# Side-chain changes in a minibinder against a Gilvimarinus leucine-rich repeat protein

The target was a leucine-rich repeat domain-containing protein from Gilvimarinus.

Target sequence: MKTLIRAAALTLIGGCSQYDISVNDNVVYTPKPLLKESSISDENLKTCIEQAIQDRKVTAVSQLTRLQCSHAGVTNLAGLERYFAIAELDLADNQITDISTLGRLGKLTLLHLENNHISDAAPLLSLIKLTDVNLEGNSDVQCRDLQQVKQAVTENNGSILLPEHC

Starting binder: QRTREETLARFGDPKAAGIVLYLEREAAKGKTTYRLSRFDKRTLRRLLESHPDIDPELRRLIERALAQ

The two are predicted to dock like this:
Amino acid sequence: MKTLIRAAALTLIGGCSQYDISVNDNVVYTPKPLLKESSISDENLKTCIEQAIQDRKVTAVSQLTRLQCSHAGVTNLAGLERYFAIAELDLADNQITDISTLGRLGKLTLLHLENNHISDAAPLLSLIKLTDVNLEGNSDVQCRDLQQVKQAVTENNGSILLPEHC
Amino acid sequence: QRTREETLARFGDPKAAGIVLYLEREAAKGKTTYRLSRFDKRTLRRLLESHPDIDPELRRLIERALAQ
């Protein structure tokens, strides 16, 4: 994704490279380099994050506010807590079992986790801003904590989808 | 029976590759409806726009999935 800078003298030089803005042959603006991902060990999750960084021209951790990583074969969320500003997270149709890391993403409003292998939903109890949640297709999830999650989502005027056994 | 790596090589877009692989596998099972979020649908629309020479059978599958 390209961010267009609109100035009378601005010329975009092709490719995915950053570009400078010059006035009278003096550089007056040098864009920041893209954020380097270095905390994620799951290669599929890392690939999703690197794509999002490139697509949205992310230069700081706080700028990554949305991540789509559905149907990606993700198994391990370790390191995702670095991206504390994520508000919308799509992890649907993966192979995730442990969601303890998600409890640290306190800005989450949309969280899609359908069709994973989650059993312990307790980490979601700390996510007080949730308004759009999907947990369908987690056939072994323990329903005990999900009633409190549902109540919190409802108080936020949101929507939650739970597995049929809940 | 295409792998995720082969699908990624076709498009160079890992979000699209995962969704395409899912669609192809479900269609091979005879399914005609698919689990797609609004984000998945946006990714598929971008894929069609960026790959006008995409395989016609795959294009039809994607278009059917977007129309459901």

All structures and binding effects here were predicted by computer, and none was measured at the bench.

## The polar contacts and the start of helix 3

The first mutant combined Lys15→Arg, Arg35→Ile, Ser37→Pro and Arg38→Lys in the binder. Originally, Lys15, Arg35 and Arg38 formed salt bridges with target Asp55, Asp93 and Asp132, respectively, while Ser37 hydrogen-bonded to target Asp90. Checked in silico, the set looked like a downgrade, and it yielded no reliable binding pose. No single change could be blamed. The starting binder remained the template, meaning the best design so far, from which each new mutant was made.

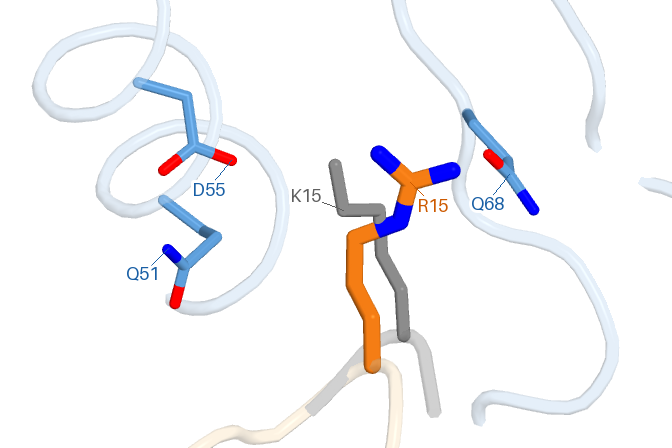
Lys15→Arg overlaid on the template's pose near target Gln51, Asp55 and Gln68, with the old side chain gray, the new one orange and target residues blue. Dashes in these pictures mark polar contacts in a single prediction; the text goes by what most predictions agree on, which may be fewer bonds.

Next came Phe39→Arg in helix 3, where the ring lay against target Gln68, Asp90 and Leu110 and the backbone hydrogen-bonded to Gln68. With this change, the modelled complex seemed more loosely bound. The arginine could not be placed with confidence. Despite the acids nearby, a flexible, charged chain was probably a poor substitute for a broad ring.

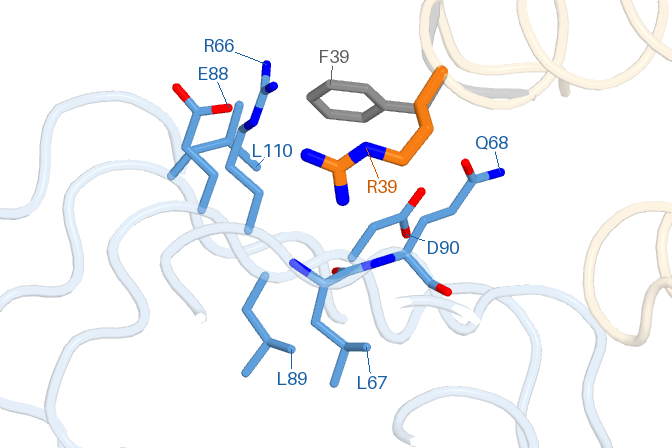
Phe39→Arg on the template's pose, near target Arg66, Gln68, Glu88, Asp90 and Leu110.

Phe39→Leu exchanged the same ring for a smaller hydrophobic group. The interface was predicted to become weaker, and no convincing pose emerged. Leucine may have covered too little of the patch around target Leu110.

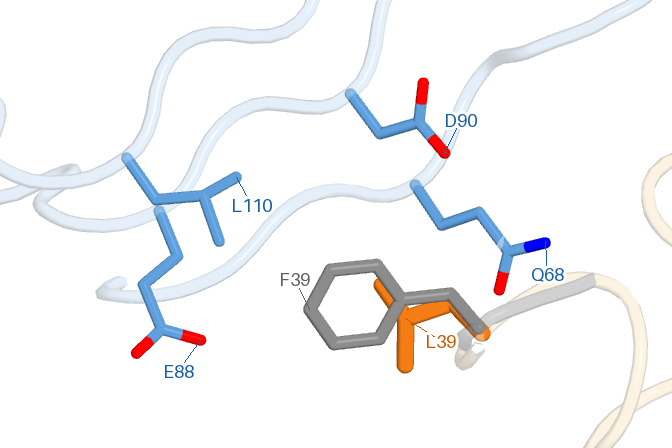
Phe39→Leu on the template's pose, near target Gln68, Glu88, Asp90 and Leu110.

## Around target His71, Asp90 and Asp93

Arg35→Val altered the binder loop residue that paired with target Asp93 and rested against Asn115. In silico, it looked like a step down. The bound arrangement was uncertain, but a short, neutral valine cannot form a salt bridge, which likely accounted for the loss.

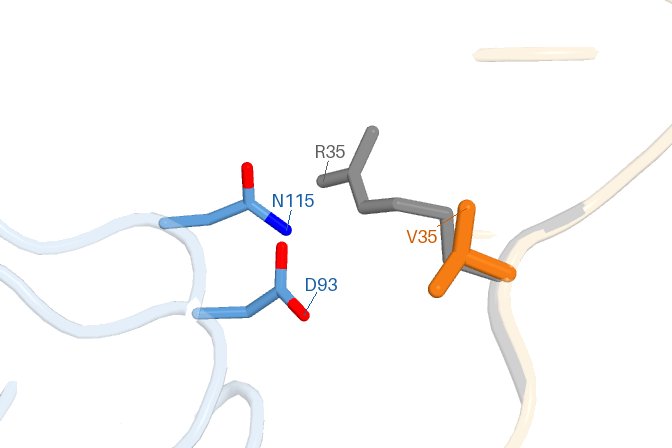
Arg35→Val on the template's pose, near target Asp93 and Asn115.

In helix 1, Arg4→Met replaced a residue that hydrogen-bonded to the backbone of target His71 and touched Ala72. With methionine, the computed complex seemed looser and had no dependable pose. Methionine offers length without hydrogen-bond donors, so arginine's polar tip was probably the useful part.

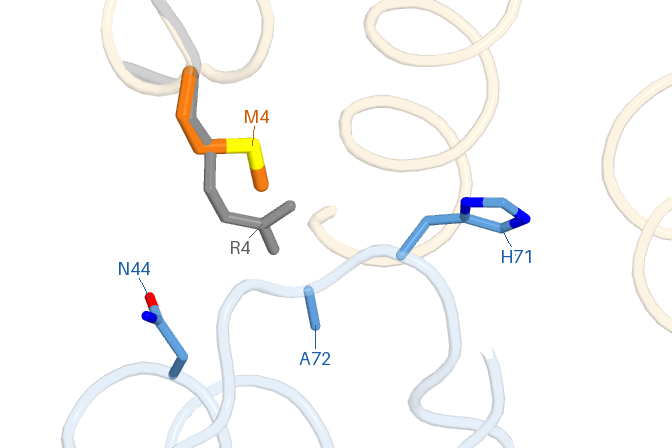
Arg4→Met on the template's pose, near target Asn44, His71 and Ala72.

Ser37→Asp changed the loop serine that hydrogen-bonded to target Asp90. The prediction was a weaker interface. There was no trustworthy structure to inspect, though trading a hydroxyl for a carboxylate beside Asp90 would plausibly turn attraction into repulsion.

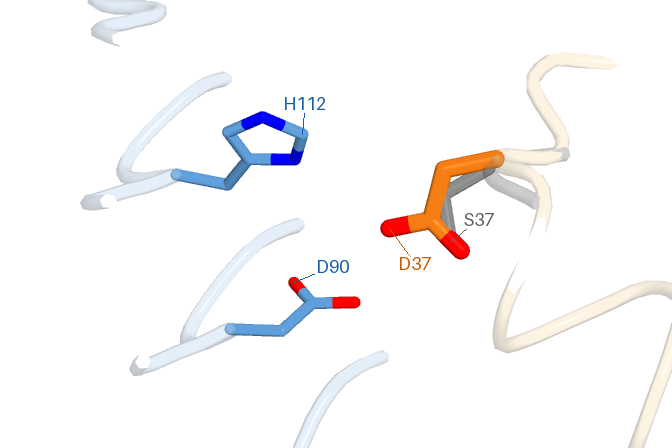
Ser37→Asp on the template's pose, near target Asp90 and His112.

Tyr22→Asn removed a ring in helix 2 that leaned on target His71. The computational check suggested a downgrade and left the pose unresolved. Asparagine was presumably too small to give the histidine a comparable surface.

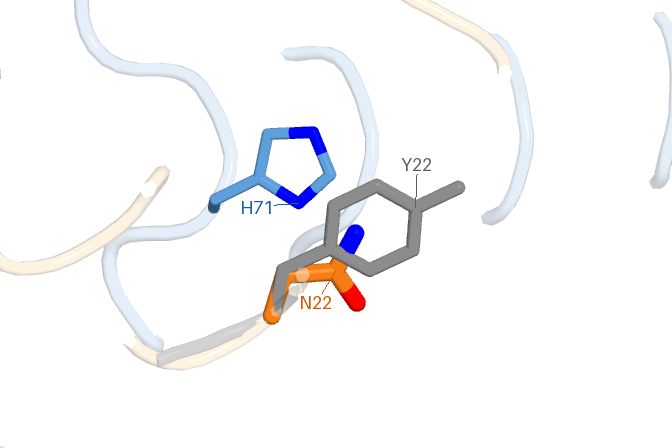
Tyr22→Asn on the template's pose, near target His71.

## The target-facing sides of helices 2 and 3

Pro14→Arg sat early in helix 2, where proline contacted Thr47 and Gln51 on a target helix. With arginine, the modelled complex seemed just as tightly bound, so the template stayed. The new residue touched the same partners, suggesting that this spot tolerated quite different side chains.

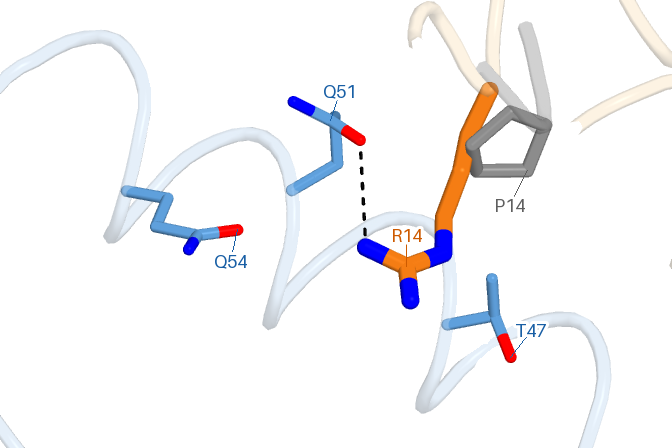
Pro14→Arg with target Thr47, Gln51 and Gln54.

Phe39→Ile returned to the ring over target Gln68, Asp90 and Leu110. The interface was predicted to become neither stronger nor weaker, although the pose was doubtful, and phenylalanine was kept. The contacts did not explain why isoleucine was tolerated when leucine alone was not.

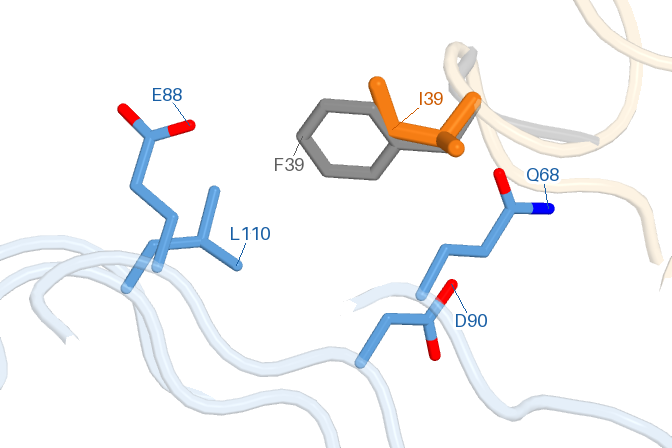
Phe39→Ile on the template's pose, near target Gln68, Glu88, Asp90 and Leu110.

The next mutant carried Lys15→Arg, Gly18→Arg, Leu21→Asp and Phe39→Leu. In the template, Lys15 paired with target Asp55, Gly18 grazed target His71, Leu21 had no steady partner, and Phe39 occupied its usual patch. Checked in silico, the combination looked like a wash and was not carried forward.

Binder Arg15 preserved the salt bridge, while Arg18 hydrogen-bonded to the backbones of target Gln68 and Ser70 and touched His71 and Ala72. Leu39 held on to target Gln68 and Asp90 but lost Leu110. Target Thr47 lost binder Pro14 and gained Leu8 and Arg4, which also hydrogen-bonded to the backbone of target Glu43. Gains and losses may have cancelled out.

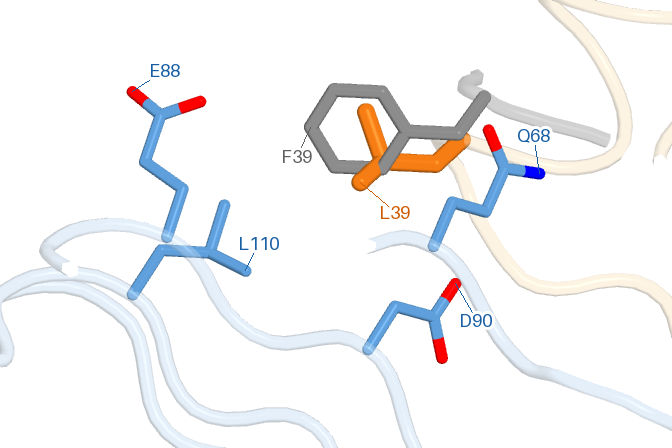
Phe39→Leu with target Gln68, Glu88, Asp90 and Leu110.

Gly18→Phe, on its own, put a ring where helix 2 had only brushed target His71. With it, the predicted complex seemed more tightly bound, and this mutant became the template. Phe18 settled against target Thr47, Cys48 and Ala72, and binder Arg4 gained a hydrogen bond to target Asn44. The ring probably filled space that glycine had left empty between the target's helix and its neighboring loop.

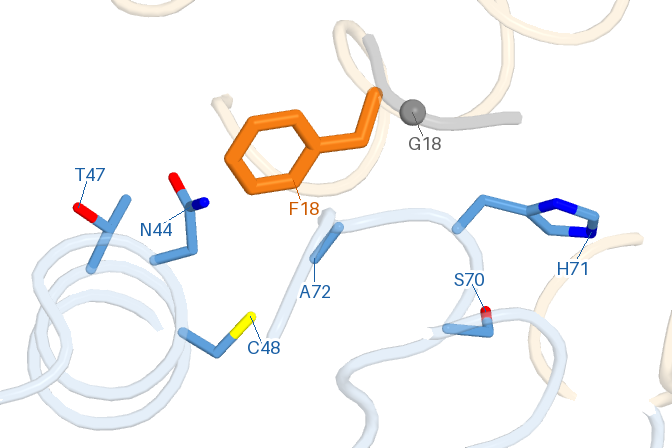
Gly18→Phe with target Asn44, Thr47, Cys48, His71 and Ala72.

Arg38→Leu changed a helix 3 residue that, in this template, only skimmed target Glu88 and Leu110. The interface was expected to stay about as strong, and arginine was retained. Leucine made no lasting contact, so the position apparently contributed little.

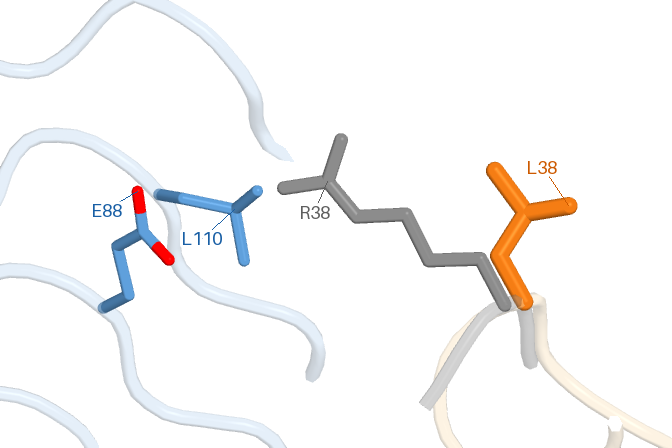
Arg38→Leu with target Glu88 and Leu110.

## Target Gln68, Ser70 and the interface margins

Asp40→Asn neutralized a helix 3 residue that hydrogen-bonded to target Gln68 and Ser70 while sitting near the like-charged Asp90. In silico, it looked like a major downgrade, with no well-defined pose. Removing a repulsion might sound helpful, but the amide also replaces an accepting oxygen with a donor. The hydrogen bonds likely depended on the carboxylate and outweighed its electrostatic cost.

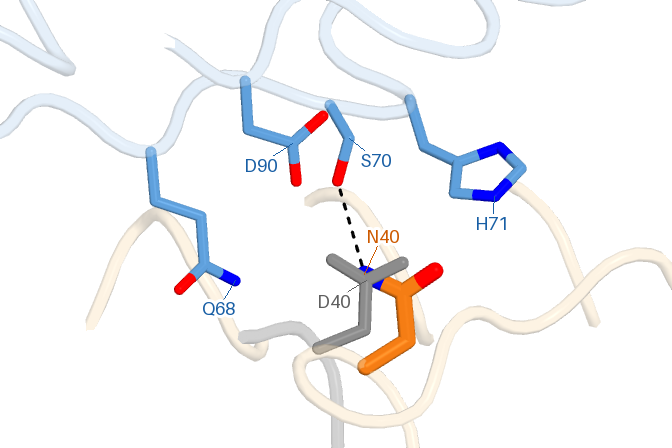
Asp40→Asn with target Gln68, Ser70, His71 and Asp90.

Lys15→His replaced the helix 2 lysine that bridged to target Asp55 and lay against Gln68. With histidine, the modelled complex seemed tighter, and the change joined the template. His15 gave up the salt bridge, kept the Gln68 contact and hydrogen-bonded to target Ser70. Elsewhere, binder Phe18 reached target Asn44, and binder Thr43 lost its hydrogen bond to Gln68. A compact polar ring may have suited this site better than a flexible lysine.

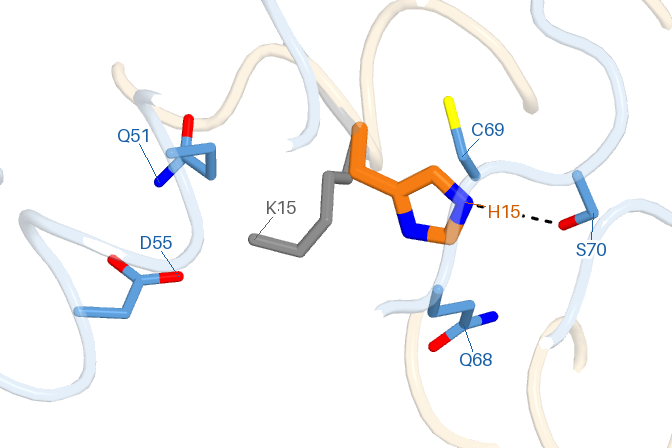
Lys15→His with target Gln51, Asp55, Gln68, Cys69 and Ser70.

Thr7→Glu added a negative charge at a helix 1 position with no consistent target contact. Under this change, the interface was predicted to become much weaker, and the binder could not be reliably positioned. The contacts offered no explanation.

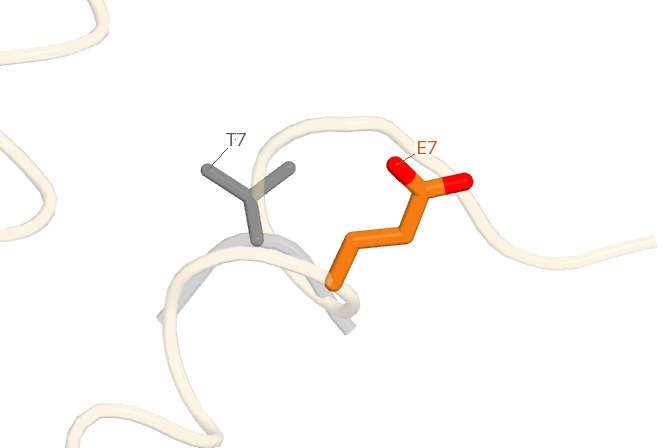
Thr7→Glu on the template's pose, with no target residue close enough to draw.

Thr43→Ile changed a helix 3 residue that by now made only glancing contact with target Gln68. Checked computationally, it looked like an upgrade and was carried forward. Isoleucine packed against Gln68. With the threonine's hydrogen bond already gone, a larger nonpolar group probably made better use of the space.

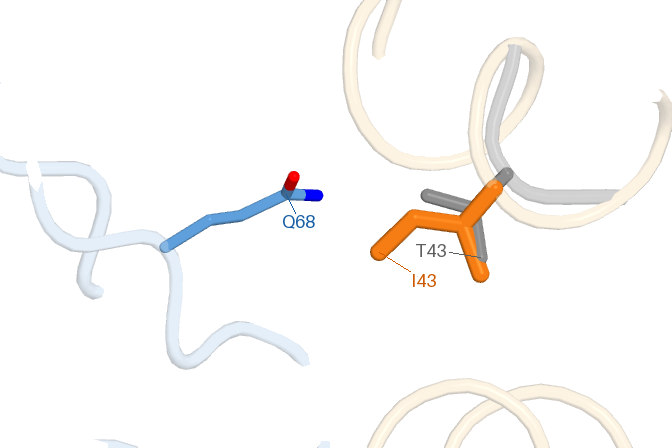
Thr43→Ile with target Gln68.

## The target's strand surface

Another mutant combined Thr7→Glu, Leu21→Ala, Tyr34→Phe and Phe39→Trp. Of the old residues, only Phe39 steadily engaged the target, touching Gln68, Asp90, Leu110 and His112. With all four changes, the computed complex seemed more tightly bound, and all entered the template.

Trp39 spread across target Arg66, Gln68, Glu88, Asp90 and Leu110. It lacked the His112 contact and the backbone hydrogen bond to Gln68, and a salt bridge from binder Arg38 to target Asp132 also disappeared. The broader ring was a plausible contributor, but no mutant isolated it. Notably, Glu7 was tolerated here after faring so badly alone, for reasons the contacts did not reveal.

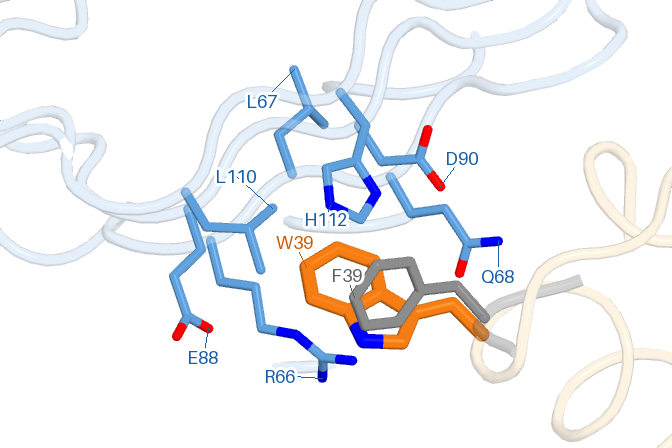
Phe39→Trp with target Arg66, Gln68, Glu88, Asp90, Leu110 and His112.

Trp39→Glu then put an acid in place of the indole spanning those strands. The interface was predicted to become far weaker, with no credible pose, so tryptophan stayed. Glutamate likely sacrificed packing while bringing negative charge close to target Glu88 and Asp90.

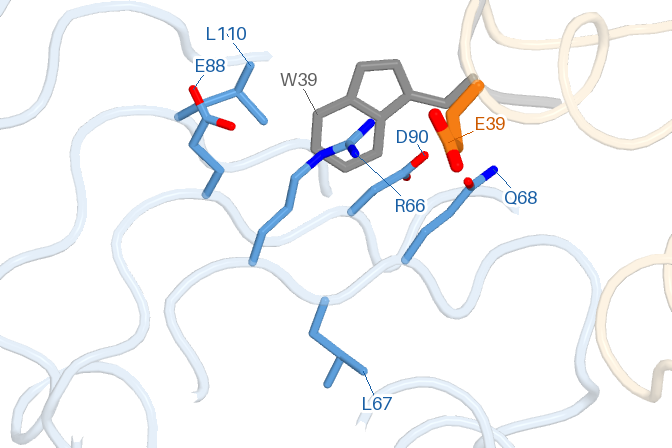
Trp39→Glu on the template's pose, near target Arg66, Gln68, Glu88, Asp90 and Leu110.

## The interface as a whole

The best design carried Thr7→Glu, Lys15→His, Gly18→Phe, Leu21→Ala, Tyr34→Phe, Phe39→Trp and Thr43→Ile. It was predicted to bind far better than the start, with a confidently modelled interface.

Final binder: QRTREEELARFGDPHAAFIVAYLEREAAKGKTTFRLSRWDKRILRRLLESHPDIDPELRRLIERALAQ

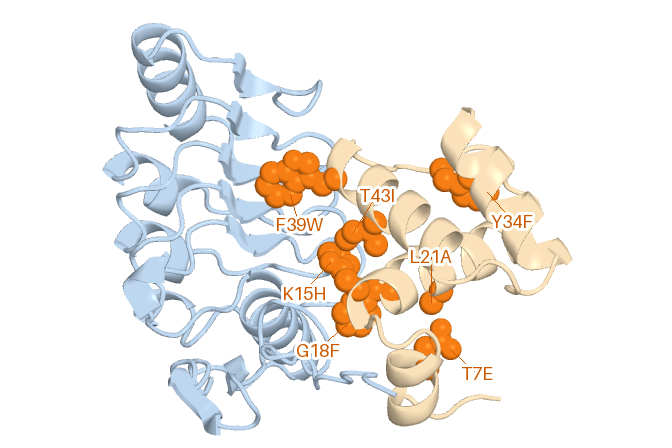
The final complex, with the target pale blue, the binder pale orange and side chains that differ from the start as orange spheres.

The predictions favored a binder with hydrophobic packing around a polar center. For packing, that meant Phe18 against the target's helix and Ala72, Tyr22 against target His71, and Ile43, although its contact with Gln68 was not evident in the final model. Position 39 favored a bulky, uncharged side chain over the target's strands, with tryptophan in the best combination.

At the center, the models preferred histidine at 15 and aspartate at 40, both hydrogen-bonding to target Gln68 and Ser70. Farther out, they favored Arg4, which ended up engaging target Glu43 and Asn44, and Arg35, paired with target Asp93. Binder positions 14 and 38 accepted the single changes tried.

The predictions argued against either charge at binder position 39, an acid at 37, neutralizing Asp40, shrinking Tyr22 to asparagine, or replacing Arg4 or Arg35 with nonpolar residues. They supported Glu7 only alongside its companion changes, so it should not be assumed to transfer to another background.